# Designing a nanobody against a Klebsiella phage terminase

This site asks a binder to handle two kinds of chemistry at once. Its mostly helical surface places oily side chains, which favor burial, beside charged and polar ones, which need partners once water is displaced. The target is a phage terminase from Klebsiella, possibly a single domain of it, and the binder is a 126-residue nanobody. Every structure and outcome here is a computed prediction, untested by experiment.

Target sequence: MLTPAQRHFQKVMAERRGISDERDAETRTAHEQILFRLHMHKSSLSQIQSRQAKAAVKASILPEFQGWIDGTIEGDSGRADPVITTLMVWAVDCSDYALALRIGRYVVKHGLRHAG

Starting nanobody: QVQLQESGGGLVQAGGSLRLSCAASERTSSIEYMGWFRQGPGKEREFAAAISASTGSTYYADSVKGRFTISRDNDKNTVYLQMNSLKPDDTAVYYCAAIAKRPGSEDDPLDTEFYWGQGTQVTVSS

This is the structural model for those sequences.
């Protein structure tokens, strides 16, 4: 479970990334940290064969990214972000349809797509 | 595609130090992260340390922070893990890992593969 400070940091960085230059070192580093965390979870999930077991693990992971989700949606920039589209897919996979719809509305609003 | 060669494992007394090396077969242009995982007796493989090829940012598991340092040699496509203040609990097979982008996947930075080395044994005696 994220601490309030960790959630706040994610939120601020996600909001700033939406309006920042790609060369902004702080937001680039923060986005890289979130991507790395997703890579780690993706590697762990690949070791699980059961779809039901994967769904349970995805449900336990999603709260870790709550600040990033909040900041991205509230910042409402529409900047392409493979993190947010991956989290939408994982929310569907674990049947968290309230979260999936919240992210999905943002994705549809901005015409975003998941490449794979 | 990426082949990884570890070296530097061995037997060391508690409190001692070891330096692991991992050389990658390809230039780092397709590699996004290199790092180390470890698997202790009866345990699952767990993350230890990683370094970003693009930014040089470093990442550590809480269990090794302050004792292990990851670094890379830009000219030799090699990463090192300096392990200080070793404890018996650090006994494990240490695997070099690389996260590299799949060819033709320009649209999705999460469309990557993990590549693994063969592993090198580190044993810390008391």
């Amino acid at each position: 479970m994220l601490t309030p400070a960790q959630r706040h940091f994610q939120k601020v960085m996600a909001e700033r990334r939406g309006i920042s230059d790609e060369r902004d070192a702080e937001t680039r580093t923060a986005h890289e940290q979130i991507l790395f965390r997703l890579h780690m979870h993706k590697s762990s999930l690949s070791q699980i064969q059961s779809r039901q077991a994967k769904a349970a693990v995805k449900a336990s992971i999603l709260p870790e990214f709550q600040g990033w989700i909040d900041g991205t949606i509230e910042g409402d920039s529409g900047r392409a972000d493979p993190v947010i589209t991956t989290l939408m897919v994982w929310a569907v996979d674990c049947s968290d349809y309230a979260l999936a719809l919240r992210i999905g509305r943002y994705v549809v609003k901005h015409g975003l797509r998941h490449a794979g | 595609q990426v082949q990884l060669q570890e070296s530097g494992g061995g037997l060391v007394q508690a409190g001692g130090s070891l330096r692991l090396s991992c050389a990658a077969s390809e230039r780092t242009s397709s590699i996004e992260y290199m790092g180390w995982f470890r698997q202790g007796p009866g345990k699952e493989r767990e993350f230890a340390a990683a370094i970003s090829a693009s930014t040089g940012s470093t990442y550590y598991a809480d269990s090794v922070k302050g004792r292990f340092t990851i670094s890379r040699d830009n000219d030799k496509n090699t990463v090192y893990l300096q392990m200080n203040s070793l404890k018996p609990d650090d006994t494990a097979v240490y695997y070099c890992a690389a996260i590299a982008k799949r060819p033709g996947s320009e649209d999705d930075p999460l469309d990557t593969e993990f590549y693994w080395g063969q592993g090198t044994q580190v044993t810390v005696s008391s």

Numbering runs sequentially along each chain, not by an antibody scheme. At the start, the nanobody's F37, F47, A50 and Y59 cover the target's F36 and M40 between them, CDR2 hydrogen-bonds to target E32, and CDR3 lies over target H39. All mutations are in the nanobody, and each step is compared with the working design, the best one so far.

## Step 1: Y33R + S52D

With Y33R + S52D, predicted binding deteriorates sharply. Y33 in CDR1 packs against target E32, F36 and H39 and hydrogen-bonds to the E32 backbone, while S52 in CDR2 also bonds to E32. The variant has no reliable pose. Losing the ring could be costly, as could setting an aspartate beside a glutamate.

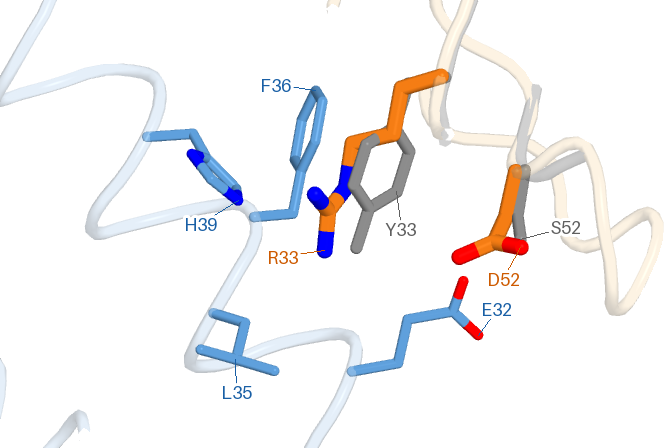
Y33R + S52D overlaid on the earlier pose near target E32, F36 and H39, with old side chains gray, new ones orange and target residues blue. Each close-up shows one of several predicted models, with close polar atoms joined by dashes; the description keeps to bonds found in a majority of the models.

## Step 2: S52R + T112A

For S52R + T112A, the computed verdict is a loss. S52 hydrogen-bonds to target E32, and T112 in CDR3 to target H39. Arginine might seem to suit a glutamate, but both small hydroxyl partners disappear together, and no dependable pose remains to separate their effects.

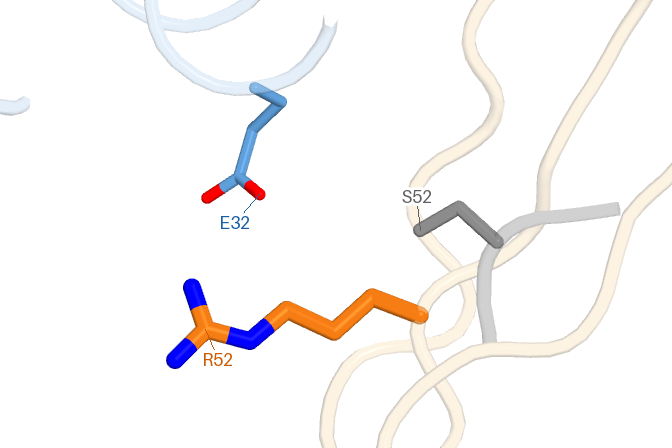
S52R beside target E32.

## Step 3: Y33I + S54R

Given Y33I + S54R, the variant is expected to fall far short of the working design. Its placement is uncertain. Isoleucine keeps position 33 hydrophobic but lacks a flat ring. S54 only grazes target R28 and E32, so an arginine there could meet repulsion as well as attraction.

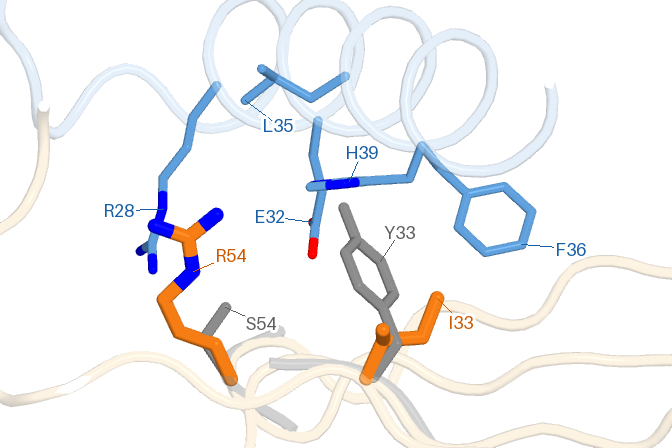
Y33I + S54R overlaid on the earlier pose near target R28, E32, F36 and H39.

## Step 4: T112F

When T112F is introduced, predicted binding declines. Threonine both packs against target H39 and hydrogen-bonds to it. Phenylalanine is bulkier and cannot make that bond, and the complex is no longer placed with confidence. As a lone mutation, it suggests that this spot prefers a small polar group.

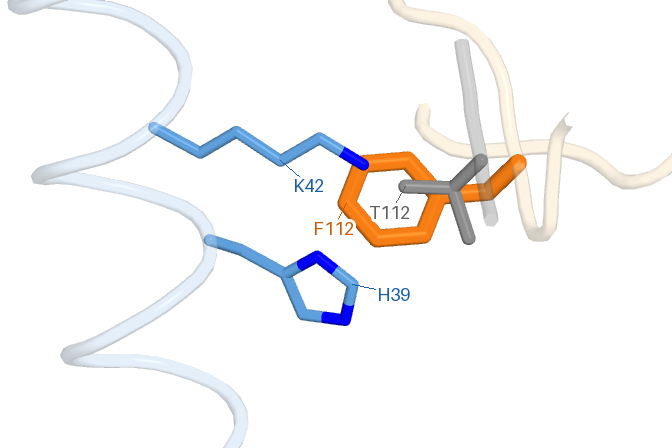
T112F overlaid on the earlier pose near target H39 and K42.

## Step 5: D107L + T112F

If we introduce D107L + T112F, the model predicts looser binding. D107 in CDR3 only brushes target A115. Making it hydrophobic does not rescue T112F, which again removes the hydroxyl that bonds to target H39, and the pose stays unresolved.

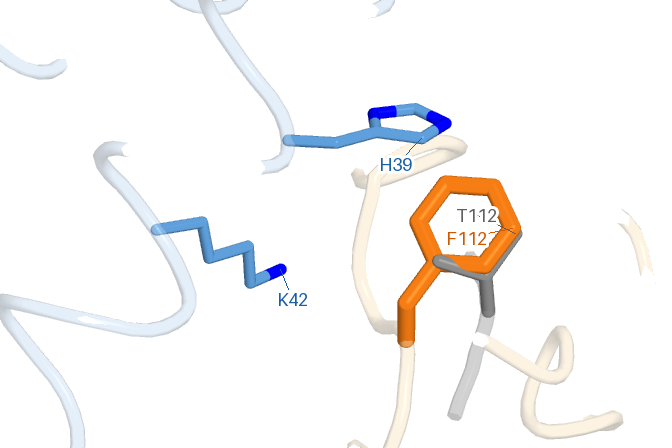
T112F beside target H39 and K42.

## Step 6: Y33N + S52R

Y33N + S52R is predicted to come out behind the working design. Asparagine can hydrogen-bond but offers little of tyrosine's surface for target F36 and H39, while arginine replaces a compact partner of target E32. Without a trustworthy pose, either may be responsible.

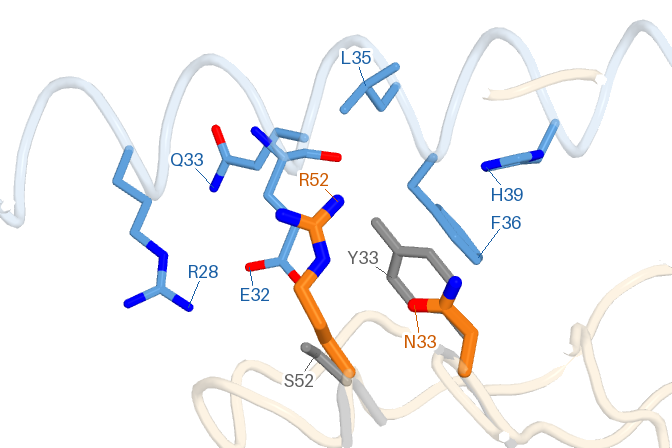
Y33N + S52R overlaid on the earlier pose near target E32, F36 and H39.

## Step 7: Y33K + A50L

With Y33K + A50L, predicted binding deteriorates severely. Both original residues touch target F36, and the variant finds no convincing placement. Every replacement of Y33 so far has removed its ring and lost ground, though always with a second mutation. Leucine at 50 cannot be judged separately.

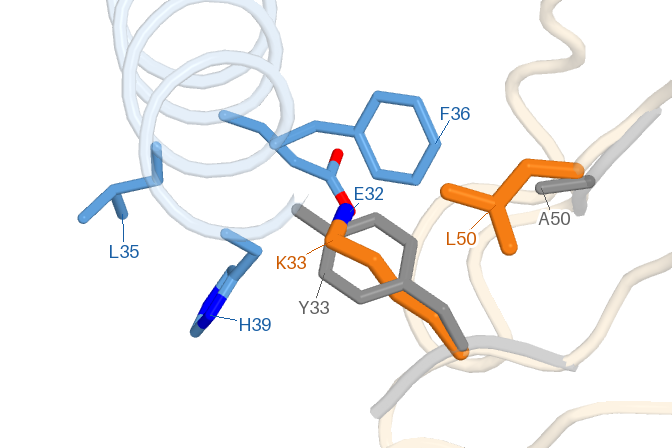
Y33K + A50L overlaid on the earlier pose near target E32, F36 and H39.

## Step 8: A50F

For A50F, the computed verdict is a gain. Position 50 in CDR2 still packs against target F36, now with a ring in place of a methyl group, which plausibly buries more hydrophobic surface. The nanobody's S57 and Y59 gain hydrogen bonds to target E32, while Y33 loses its bond to that residue's backbone. A50F enters the working design.

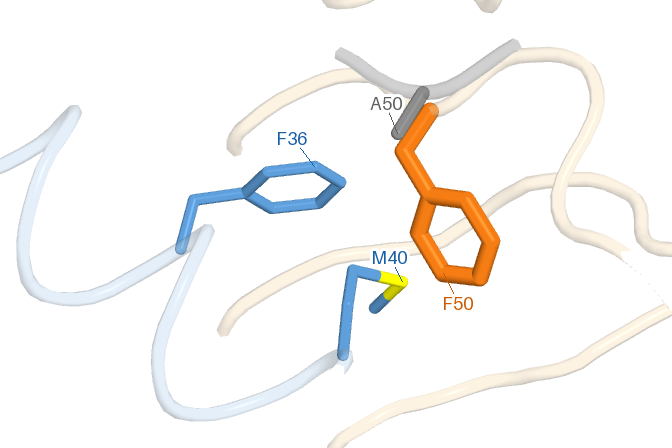
A50F beside target F36 and M40.

## Step 9: F114L

Given F114L, the variant is expected to bind far less well than the working design. F114 in CDR3 spans target H39, M40 and S43. Leucine is also hydrophobic, yet yields no reliable pose, so the ring's size and flatness probably matter.

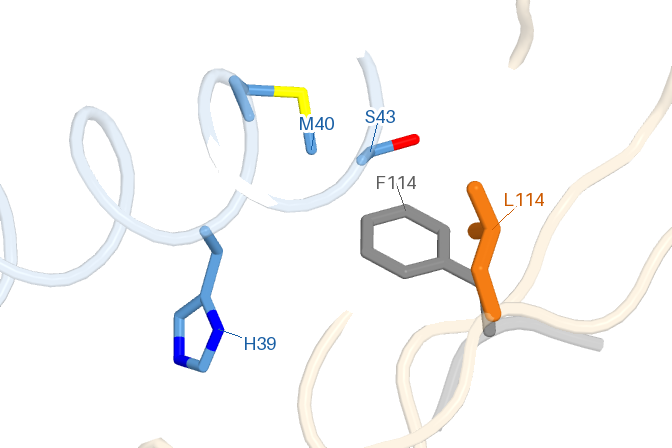
F114L beside target H39, M40 and S43.

## Step 10: E32L + Y33F

When E32L + Y33F is introduced, predicted binding improves greatly. The nanobody's residue 32 makes no steady contact before or after. F33 keeps the packing against target E32 and F36 but leaves H39. The nanobody's F37, F50 and P109 gain contacts with target S43, M40 and L35 respectively, and S57 loses its hydrogen bond.

The Y33 hydroxyl may have been dispensable, and removing a negative charge from CDR1 may ease the approach to the target's own E32. Neither effect is isolated, and both mutations are kept.

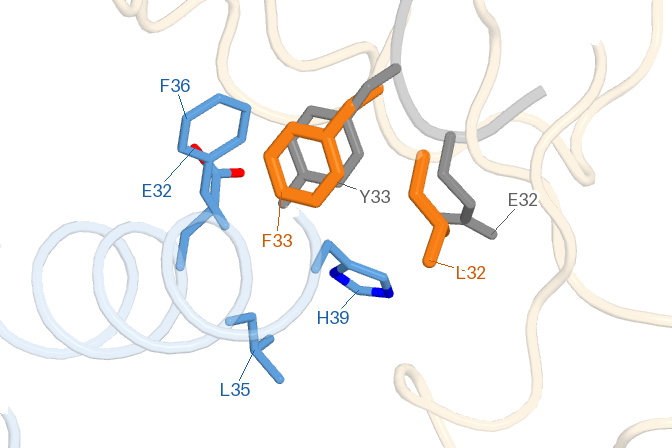
E32L + Y33F near target E32, L35, F36 and H39.

## Step 11: F50A + D107N

If we introduce F50A + D107N, the model predicts much looser binding. Alanine still touches target F36 but cannot reach M40, and the nanobody's F37 loses target S43, although I99 picks up F36. Residue 107 has no steady contact in either form. Together with step 8, this points to the missing ring as the likelier cause.

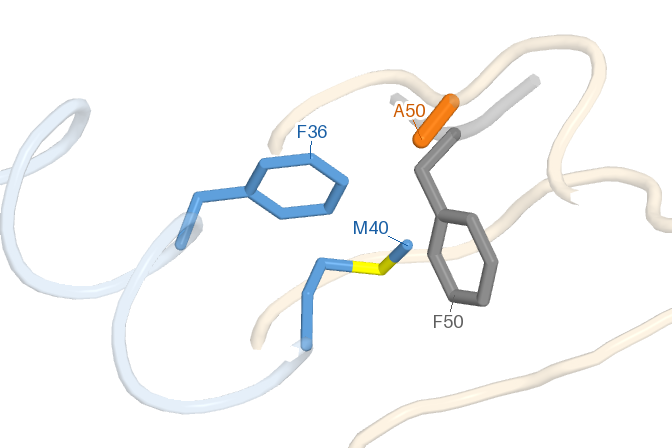
F50A beside target F36 and M40.

## Step 12: T55N + L110Y

T55N + L110Y is predicted to come out ahead of the working design, and the pose shifts. T55 hydrogen-bonds to target E32, whereas N55 only skims T29 and E32. In CDR3, Y110 keeps leucine's contacts with target L35 and P82 and adds H31, giving up L38, H39, V83 and a backbone bond to K42.

The nanobody's R45 gains a backbone hydrogen bond with target Q47, and D108 meets target A80. F50 loses target M40, and Y59 loses target E32 and Q33. The tyrosine ring may suit its new surroundings, but such a broad exchange does not single out a cause. Both mutations carry forward.

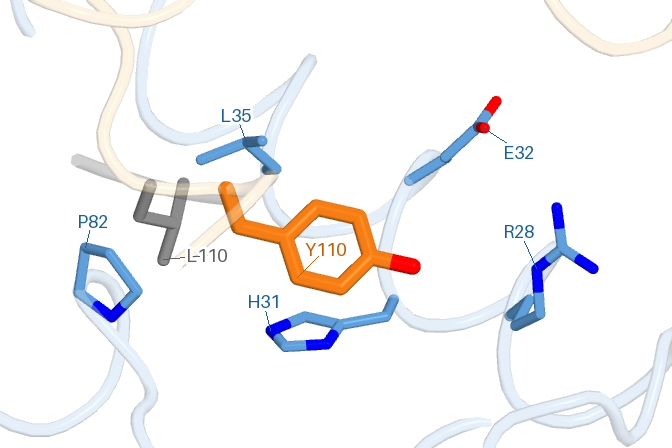
L110Y near target H31, L35 and P82, with the old binder overlaid on the new pose.

## Step 13: S54G + Y59M

With S54G + Y59M, predicted binding deteriorates steeply. In the working design, S54 now hydrogen-bonds to target E32, and Y59 rests on target F36. Glycine removes the hydroxyl and methionine replaces the ring with a flexible chain. Either could explain why no clear pose emerges.

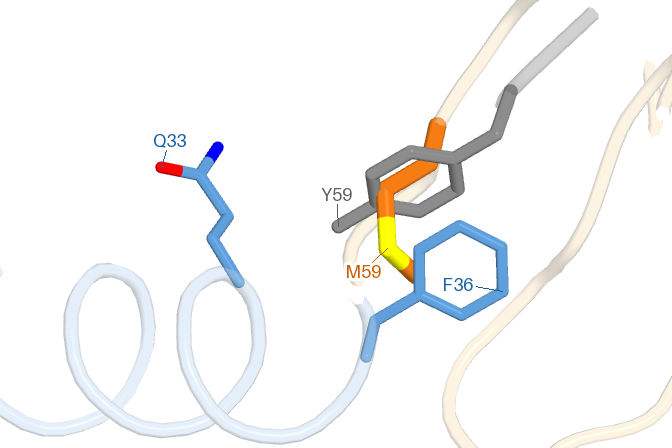
Y59M beside target Q33 and F36.

## Step 14: F33R + Y110R

For F33R + Y110R, the computed verdict is a heavy loss. F33 covers target E32 and F36, and Y110 covers target H31, L35 and P82. The variant cannot be placed reliably. Charges probably fit these largely nonpolar contacts poorly, even with target acids nearby.

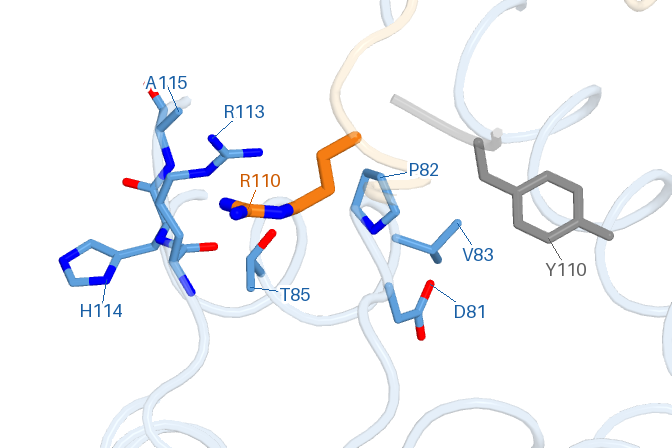
Y110R overlaid on the earlier pose near target D81, P82 and V83.

## Step 15: L32G + T112Q

Given L32G + T112Q, the variant is expected to trail the working design by a wide margin. Q112 preserves the hydrogen bond to target H39, and G32 loses only faint contacts with target E32 and L35. Y110 leaves target H31 and L35, and D108 leaves target A80.

New bonds from N55 to target E32 and from Y110 to the target D81 backbone do not compensate, nor does F50 regaining M40. A longer residue at 112 or a more flexible CDR1 may disturb the fit.

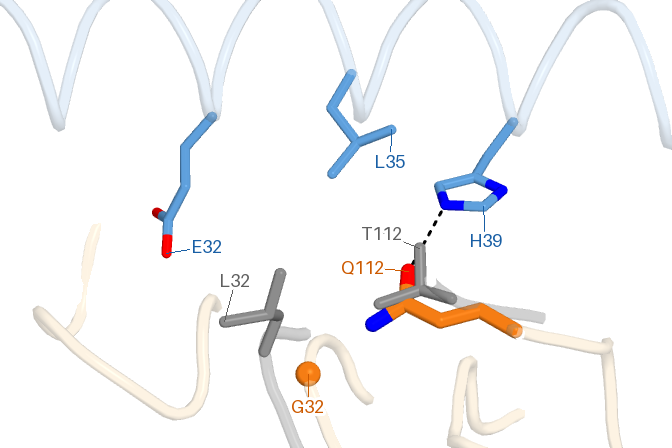
L32G + T112Q near target E32, L35 and H39.

## Step 16: T112F + F114N

When T112F + F114N is introduced, predicted binding declines drastically. F112 packs against target L35, and N114 takes over the hydrogen bond to target H39, but the ring spanning H39, M40 and S43 is gone. D108 loses target A80, while R45 and Y59 add packing on target Q47 and Q33. Consistent with steps 4 and 9, the polar group and the ring do not appear interchangeable.

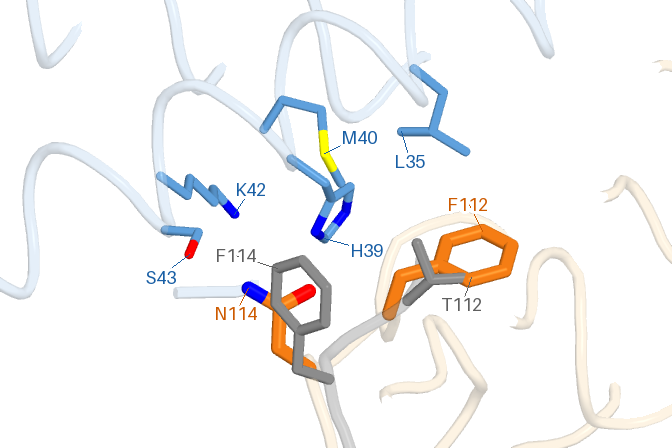
T112F + F114N near target L35, H39, M40 and S43.

## What this target wants from a binder

The best design comes from step 12 and carries E32L + Y33F + A50F + T55N + L110Y. It is predicted to bind far better than the start, with a confidently modelled interface.

Final nanobody: QVQLQESGGGLVQAGGSLRLSCAASERTSSILFMGWFRQGPGKEREFAAFISASNGSTYYADSVKGRFTISRDNDKNTVYLQMNSLKPDDTAVYYCAAIAKRPGSEDDPYDTEFYWGQGTQVTVSS

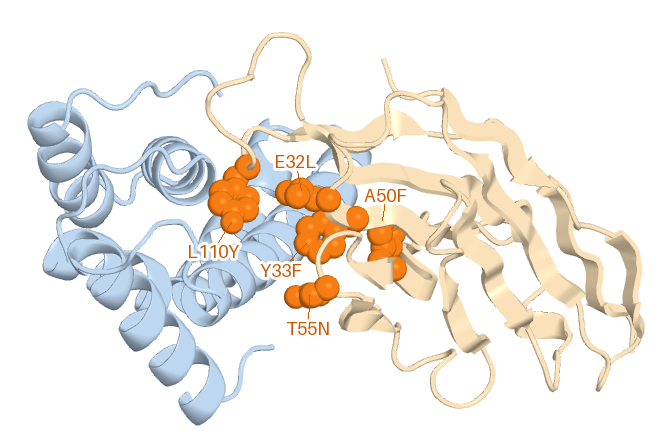
The final complex, with the target pale blue, the nanobody pale orange and the side chains that differ from the start as orange spheres.

The predictions favor aromatic cover for target F36 and M40. The nanobody's F33, F47, F50 and Y59 surround F36, while F37, F47 and F114 meet M40. The rings at 50 and 114 have the firmest support, from single mutations. Y110 extends the interface to target H31, L35 and P82, though its benefit is inseparable from T55N.

For the polar residues, the predictions favor small hydroxyl partners: the nanobody's S52 and S54 for target E32, and T112 for target H39, which I99 and F114 also pack against. They weigh against removing the rings at 33, 50 or 114, enlarging residue 112, and placing arginine or lysine near the target's acids on charge alone, although much of that evidence comes from paired mutations.